Side-chain substitutions in a minibinder directed at an antitoxin domain

The target is an antitoxin Xre/MbcA/ParS-like toxin-binding domain-containing protein from Verrucomicrobiota, and the sequence used may represent only one domain of it.

Target sequence: MATALKTRKRSARPALAGTFRFAHRGAHDYSGLLQHYRNTFRLPQPLLVRLTGFSPRSVAKWSQGEPPSAKQEKALVEMDRLLDGLARVMEPAQVGRWLKQPNSAFDGSTPLQVVERGELDRIWRMLYDLESGQPG

Starting minibinder, 72 residues: EEEEEETEEELEERFKRMLEIVKNNPILEPKSSRYIARLRRKAYRLGNEELREKMRRMYEELMEEFRRREEE

Co-folded model of the target and the binder:
Amino acid sequence: MATALKTRKRSARPALAGTFRFAHRGAHDYSGLLQHYRNTFRLPQPLLVRLTGFSPRSVAKWSQGEPPSAKQEKALVEMDRLLDGLARVMEPAQVGRWLKQPNSAFDGSTPLQVVERGELDRIWRMLYDLESGQPG
Amino acid sequence: EEEEEETEEELEERFKRMLEIVKNNPILEPKSSRYIARLRRKAYRLGNEELREKMRRMYEELMEEFRRREEE
Repeated sequence: MATALKTRKRSARPALAGTFRFAHRGAHDYSGLLQHYRNTFRLPQPLLVRLTGFSPRSVAKWSQGEPPSAKQEKALVEMDRLLDGLARVMEPAQVGRWLKQPNSAFDGSTPLQVVERGELDRIWRMLYDLESGQPG
Repeated sequence: EEEEEETEEELEERFKRMLEIVKNNPILEPKSSRYIARLRRKAYRLGNEELREKMRRMYEELMEEFRRREEE
């Protein structure tokens, strides 16, 4: 795989082109993206609403094919980065379950509550500590 | 050779943090084995048999604890 489309970017590459989605497709099919999250990560709309913090109406519109605003798209990209990171350390099908389970690493809060409180750095720290032996 | 190499103490501490994360997030266990194996392999490459054996015992203790949890 030496035909490196990735050589243009100096910042950290997305973990694994194998999760693909924004790296290969240009990511303008947000309805398909949300369907992928539902089916692969087990993130139905109510969970996506909580995870992104946008209104249920907005998430429903994206699922129906309406494009997000630029601000909304930035938030979706950030969520996609998080999901990609979680997929490196757990089966994608377990992500929805993990987000809803009380977690002793978060003092009994669920990871979803951690995100809702704006404490997402705690999840990134967990991922970093797990992967600290991984080449960048 | 100017790359900052991880000391044996840093490797051990990183391994302990990794195991603590897995202990507190059992759902991670199926995929975490490869990260665990990489760190154990690094101790092997450093030639530190004592560290390698200590890491092996720590990992075995974690897996034994998971087995006990499943029986409850």

The site on the target comprises helical residues, including Ala87 to Val89, Gln94, Trp98, Met126 and Asp129 to Glu131, and loop residues such as Met90, Glu91, Asn103, Ser104 and Ser132. The binder meets it with its first two helices and the loop between them. All structures are computed, and the effect of each mutation is deduced from a predicted interface rather than measured. Each mutant derives from, and is compared with, the best design so far, termed the incumbent. Residues numbered above 72 always belong to the target.

(1) Our model estimates that p.Lys31Thr leaves binding essentially unchanged. In the binder's loop, Lys31 hydrogen-bonds to the backbone of target Ala87 and lies along Val89, Met90 and Glu91. The shorter threonine rests only on Met90 but forms a hydrogen bond to the Val89 backbone, which may offset the lost reach. The starting design remains the incumbent.

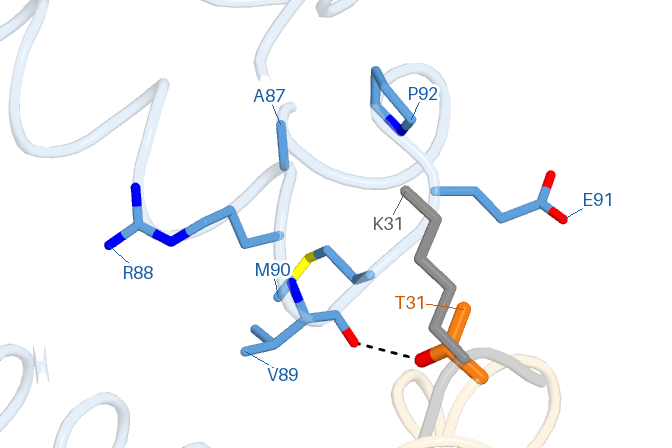
The p.Lys31Thr site, with the old side chain in gray, the new one in orange and target residues Ala87 to Pro92 in blue. Dashes in these pictures mark polar contacts in a single prediction; the text counts only contacts that most of the models share.

(2) We flag p.Tyr35Phe as probably binding more tightly than the incumbent. Tyr35, in the second helix, hydrogen-bonds to the backbone of target Arg88 and touches Glu131. Removing the hydroxyl forfeits that bond, but the ring now lies against Val89 and Leu130 as well as Glu131. Nonpolar packing appears to be worth more here than the polar link, and Phe35 is carried forward.

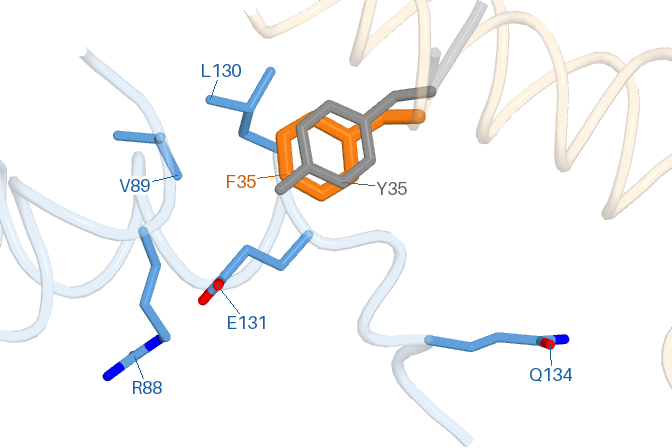
The p.Tyr35Phe site beside target Arg88, Val89, Leu130 and Glu131.

(3) The mutant combining p.Glu4Asn, p.Glu6Asp, p.Ile21Asp and p.Asn24Leu is predicted to be a far weaker binder, and cannot be placed reliably on the target. In the incumbent, Ile21 of the first helix covers Met126, Asp129 and Leu130, while Asn24 hydrogen-bonds to Ser104; Glu4 and Glu6 make little or no contact. Aspartate would bring a negative charge to a largely nonpolar patch beside Asp129, and leucine has no polar side chain to offer Ser104. Either could contribute, and the set is discarded.

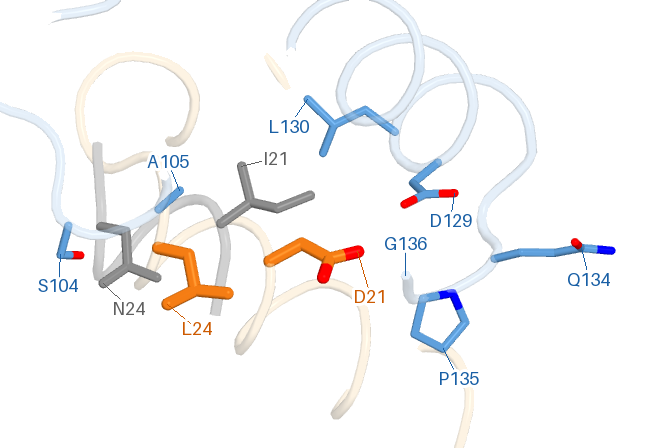
The p.Ile21Asp and p.Asn24Leu sites with target Ser104, Ala105, Asp129 and Leu130.

(4) For p.Glu2Asn, the computed verdict is inconsequential. Neither side chain at this N-terminal position engages the target consistently. Elsewhere, binder Arg14 loses its packing against Ser132 and Ile21 against Asp129, without evident cost. The incumbent stands.

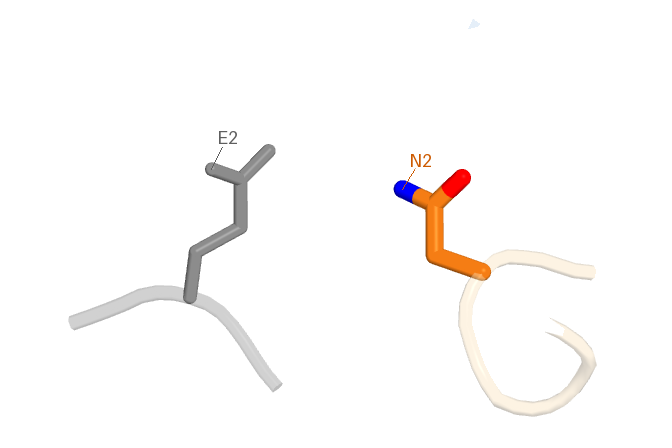
The p.Glu2Asn site, with the old binder superposed on the new pose and no target residue near enough to draw.

(5) The model estimates that p.Ile21Pro, p.Asn25Leu, p.Leu28Arg and p.Leu39Lys together greatly diminish binding, leaving no dependable complex. Proline can distort the helix where Ile21 meets the target, and leucine cannot reproduce the hydrogen bonds from loop residue Asn25 to Trp98 and Asn103. Arginine would insert a charge where Leu28 sits among Val89, Met90 and Leu130, whereas Leu39 only grazes Ser132. The responsibility cannot be apportioned, and none is retained.

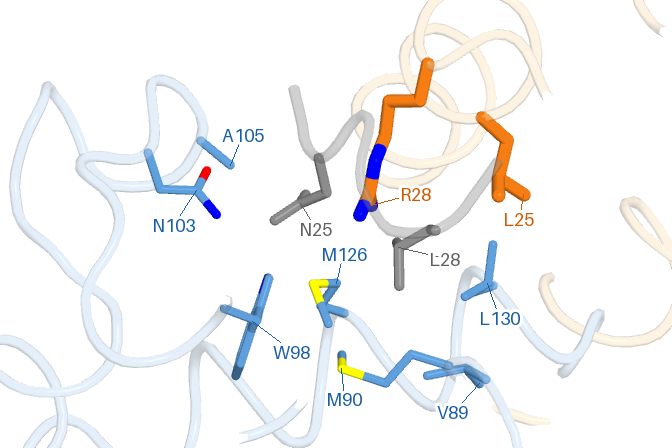
The p.Leu28Arg and p.Asn25Leu sites, superposed on the earlier pose, with target Val89, Met90, Trp98, Asn103 and Leu130.

(6) We flag p.Glu6Thr as probably indistinguishable from the incumbent in binding. Glu6 only brushes target Gln134, and threonine finds no lasting partner, so this position seems peripheral. Glu6 is kept.

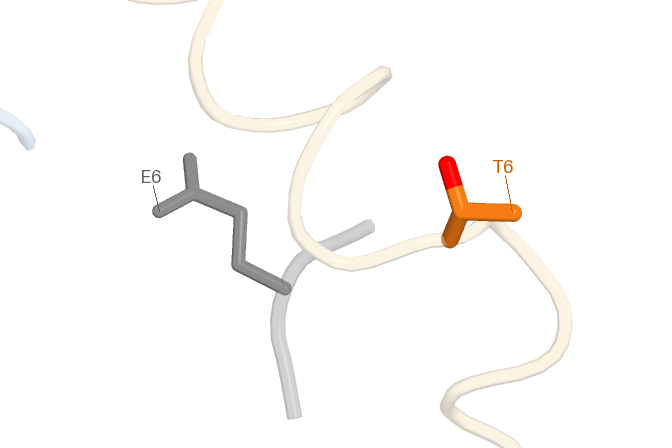
The p.Glu6Thr site, with the old binder superposed on the new pose and no target residue within drawing range.

(7) As a variant of the incumbent, p.Ile27Val is expected to be a stronger binder. This loop residue lies against target Gln94 and Trp98, and valine keeps both while also touching Met90, although binder Phe35 loses contact with Glu131. A branched side chain shorter by one carbon may let the loop settle more closely. The mutant becomes the incumbent.

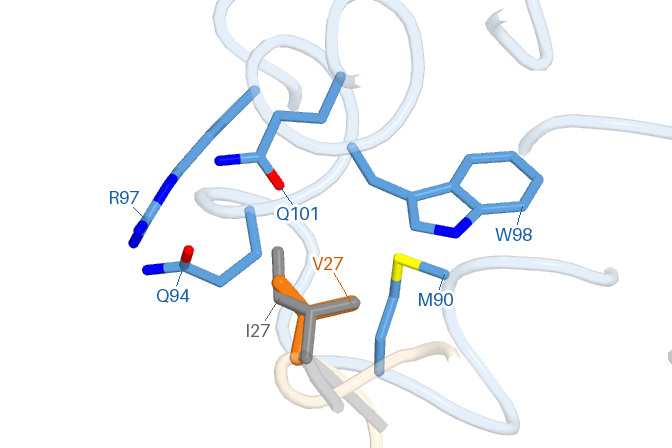
The p.Ile27Val site with target Met90, Gln94 and Trp98.

(8) For p.Glu1Arg, p.Asn24Phe, p.Asn25Glu and p.Lys31Gln in combination, the computed verdict is severely detrimental, and the binder's placement is uncertain. Glu1 has no regular partner, but the other residues all form hydrogen bonds: Asn24 to target Ser104, Asn25 to Trp98 and Asn103, and Lys31 to the backbone of Ala87 and now Met90. Disturbing these polar anchors together plausibly explains the loss, and the incumbent is unchanged.

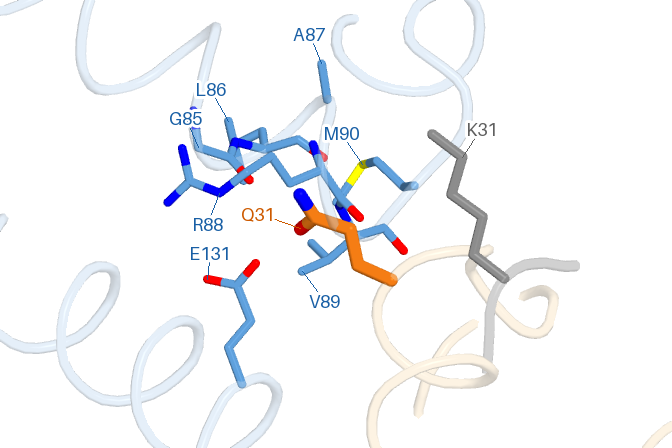
The p.Lys31Gln site, superposed on the earlier pose, with target Ala87 to Met90.

(9) Our model estimates that p.Leu28Met strengthens binding. Methionine preserves the contacts of leucine with target Val89, Met90 and Leu130 and extends to Trp98, suggesting that a longer, flexible chain fills this hydrophobic hollow more completely. Binder Met18 and Leu39 also come to rest on Ser132, and Phe35 regains Glu131. Met28 is carried forward.

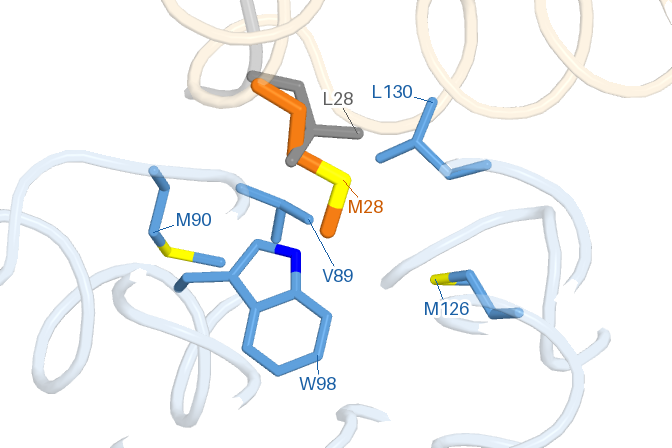
The p.Leu28Met site among target Val89, Met90, Trp98, Met126 and Leu130.

(10) We flag p.Lys31Val as probably binding more loosely than the incumbent. Valine still touches target Val89 and Met90 but loses Glu91 and the backbone hydrogen bonds to Ala87 and Met90; binder Met18 and Leu39 also leave Ser132. Threonine, similar in shape, retained a backbone hydrogen bond and was tolerated in the starting design, so polarity may matter more here than length. Lys31 stays.

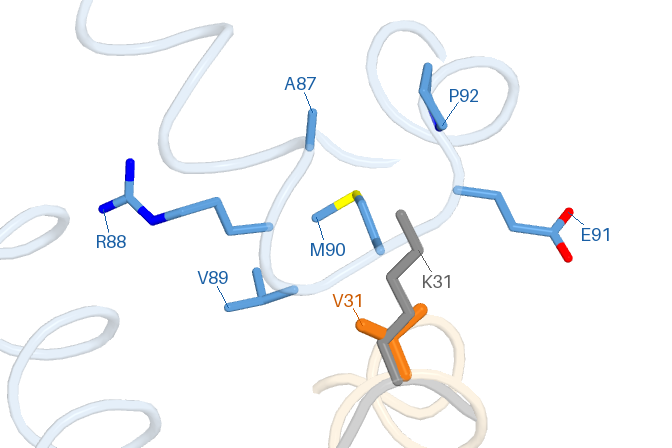
The p.Lys31Val site alongside target Ala87 to Pro92.

(11) The p.Asn25Lys mutant is predicted to be a much weaker binder, with no trustworthy bound arrangement. Asn25 hydrogen-bonds to target Trp98 and Asn103 and leans on Met126. Its compact amide can both donate and accept hydrogen bonds, whereas lysine is longer, charged and only a donor. This mutation isolates a position previously altered only in groups, and implies a demanding polar fit. Asn25 is retained.

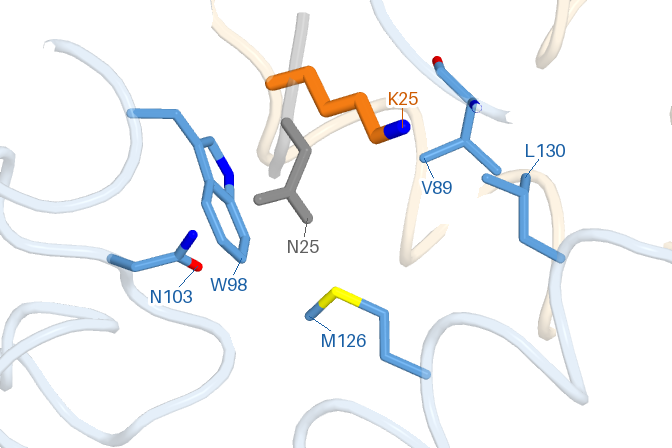
The p.Asn25Lys site, superposed on the earlier pose, with target Trp98, Asn103 and Met126.

(12) For p.Ile36Met, the model finds no appreciable consequence for binding. Neither residue at this second-helix position keeps contact with the target. Binder Ser32 gains a contact with Leu130 while Leu39 loses Ser132, apparently without net effect, and the incumbent stands.

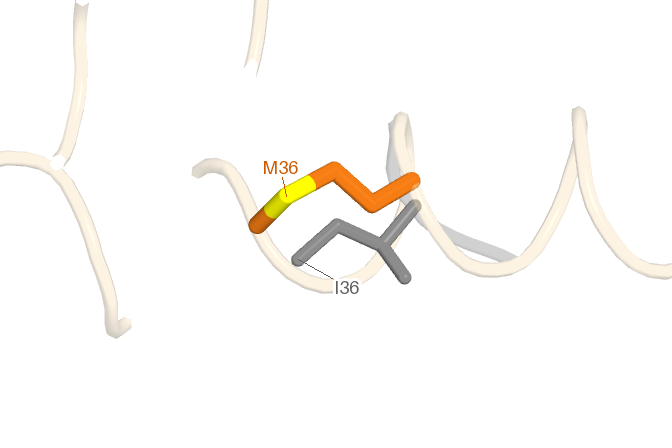
The p.Ile36Met site, with no target residue close enough to be drawn.

(13) Our model estimates that p.Phe35Ile sharply reduces binding. Isoleucine keeps target Leu130 and Glu131 but no longer reaches Val89, and binder Met18 and Leu39 lose Ser132. Since tyrosine also lacked the Val89 contact and fared worse than phenylalanine, the position seems to need a flat, nonpolar ring spanning Val89 and Leu130; hydrophobicity alone appears insufficient. Phe35 remains.

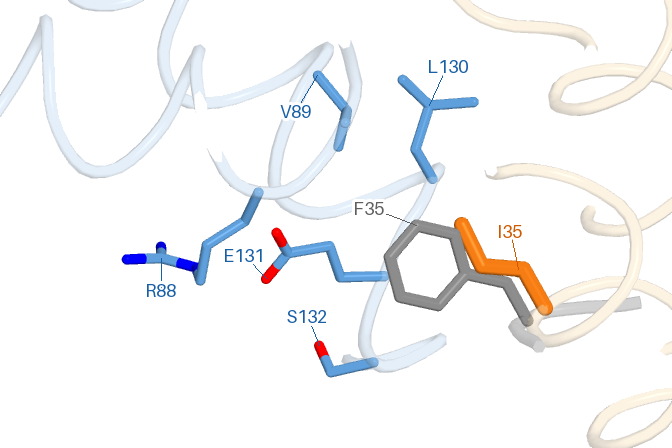
The p.Phe35Ile site with target Val89, Leu130 and Glu131.

(14) We flag the combination of p.Arg14Gln, p.Met28Tyr, p.Lys31Tyr and p.Arg38Gly as probably binding far more loosely, and no credible complex emerges. Arg14 and Arg38 hydrogen-bond to the backbone of target Ser132 and Glu131, respectively, and glycine both removes a side chain and tends to destabilize a helix. Bulky tyrosines might also crowd Val89 and Met90, where Met28 and Lys31 lie. The causes are not separable, and the mutant is discarded.

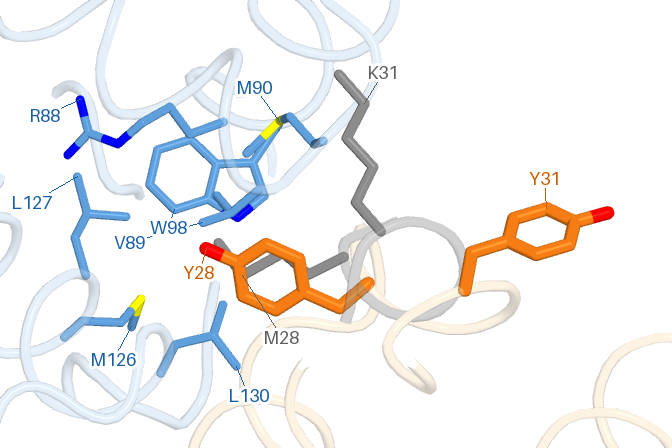
The p.Lys31Tyr and p.Met28Tyr sites, superposed on the earlier pose, with target Val89, Met90, Trp98 and Leu130.

(15) The mutant carrying p.Lys31Ile, p.Arg34Glu, p.Phe35Leu and p.Arg38Tyr is expected to be a far weaker binder, and its position on the target is unresolved. It replaces Lys31, Arg34 and Arg38, which hydrogen-bond to the target backbone at Ala87 and Met90, Arg88, and Glu131, respectively. It also removes the Phe35 ring. The result agrees with the earlier aliphatic substitutions at positions 31 and 35 without isolating either, and the incumbent is kept.

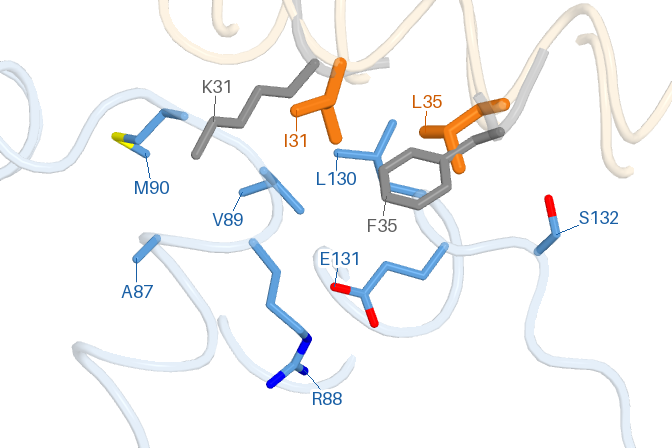
The p.Lys31Ile and p.Phe35Leu sites, superposed on the earlier pose, with target Ala87 to Met90, Leu130 and Glu131.

(16) For p.Glu5Ala, p.Arg17Asp, p.Arg34His and p.Arg38Tyr together, the computed verdict is strongly detrimental, with no well-defined binding mode. Glu5 lies clear of the interface. Arg17 makes only marginal contact with target Asp129 in the incumbent, but aspartate there could repel it. Replacing Arg34 and Arg38 may additionally break their bonds to the Arg88 and Glu131 backbone. No single cause is established, and none of the mutations is kept.

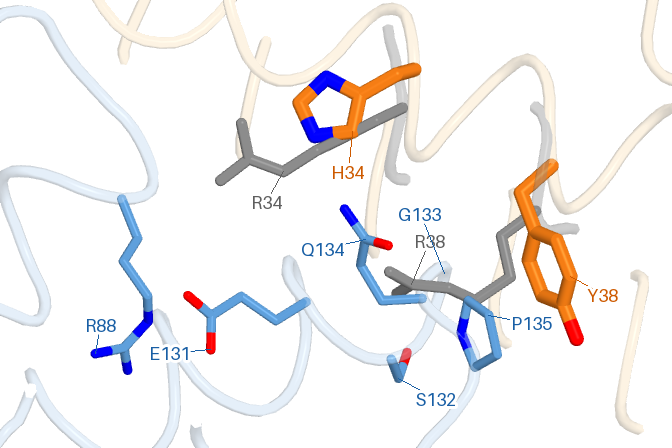
The p.Arg38Tyr and p.Arg34His sites near target Arg88 and Glu131 to Pro135.

(17) Our model estimates that p.Glu2Asn, p.Arg14Lys, p.Ile21Val and p.Val22Ile jointly enhance binding. Lys14 preserves the packing and backbone hydrogen bond of arginine at target Ser132. Val21 keeps Met126 and Leu130 but releases Asp129, while Ile22 settles against Leu130, which valine only skimmed. Binder Arg17 forms a salt bridge with Asp129, and Met18 loses Ser132. Asn2 remains without a partner and was neutral on its own earlier, so the gain may arise from repacking of the first helix, although no single mutation can be credited. All are carried forward.

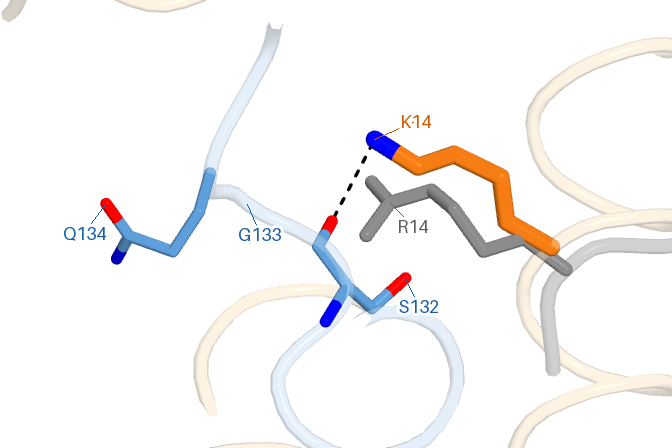
The p.Arg14Lys site beside target Ser132, Gly133 and Gln134.

This last mutant is the best design overall, with a confidently modelled interface and predicted binding far better than at the start. It carries p.Glu2Asn, p.Arg14Lys, p.Ile21Val, p.Val22Ile, p.Ile27Val, p.Leu28Met and p.Tyr35Phe.

Final sequence: ENEEEETEEELEEKFKRMLEVIKNNPVMEPKSSRFIARLRRKAYRLGNEELREKMRRMYEELMEEFRRREEE

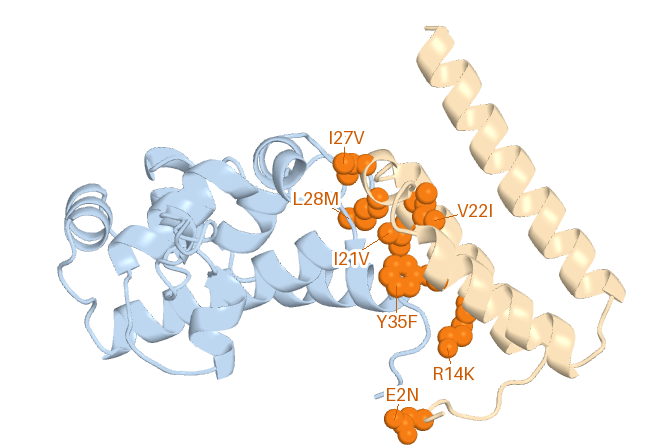
The final complex, with the target in pale blue, the binder in pale orange and side chains that differ from the start as orange spheres.

The predictions favor close, nonpolar coverage of target Val89, Met90, Trp98, Met126 and Leu130. Single mutations support a plain aromatic ring at binder position 35, a flexible methionine at 28 and a small valine at 27, while Met18, Val21 and Ile22 complete the packing around Leu130. Around this core, the predictions favor asparagine at 25 for Trp98 and Asn103, and a hydrogen-bonding residue such as lysine at 31 for the backbone from Ala87 to Met90. The best design also pairs binder Lys14 with Ser132, Arg17 with Asp129 and Asn24 with Ser104, although these positions are never tested alone.

Predicted binding suffers with lysine at 25, valine at 31 or isoleucine at 35. On the less direct evidence of combined mutants, it also seems prudent to avoid charge or proline in the hydrophobic core, an acidic residue facing Asp129, and simultaneous loss of Arg34 and Arg38. Positions 2, 6 and 36 appear indifferent to the substitutions tried there singly.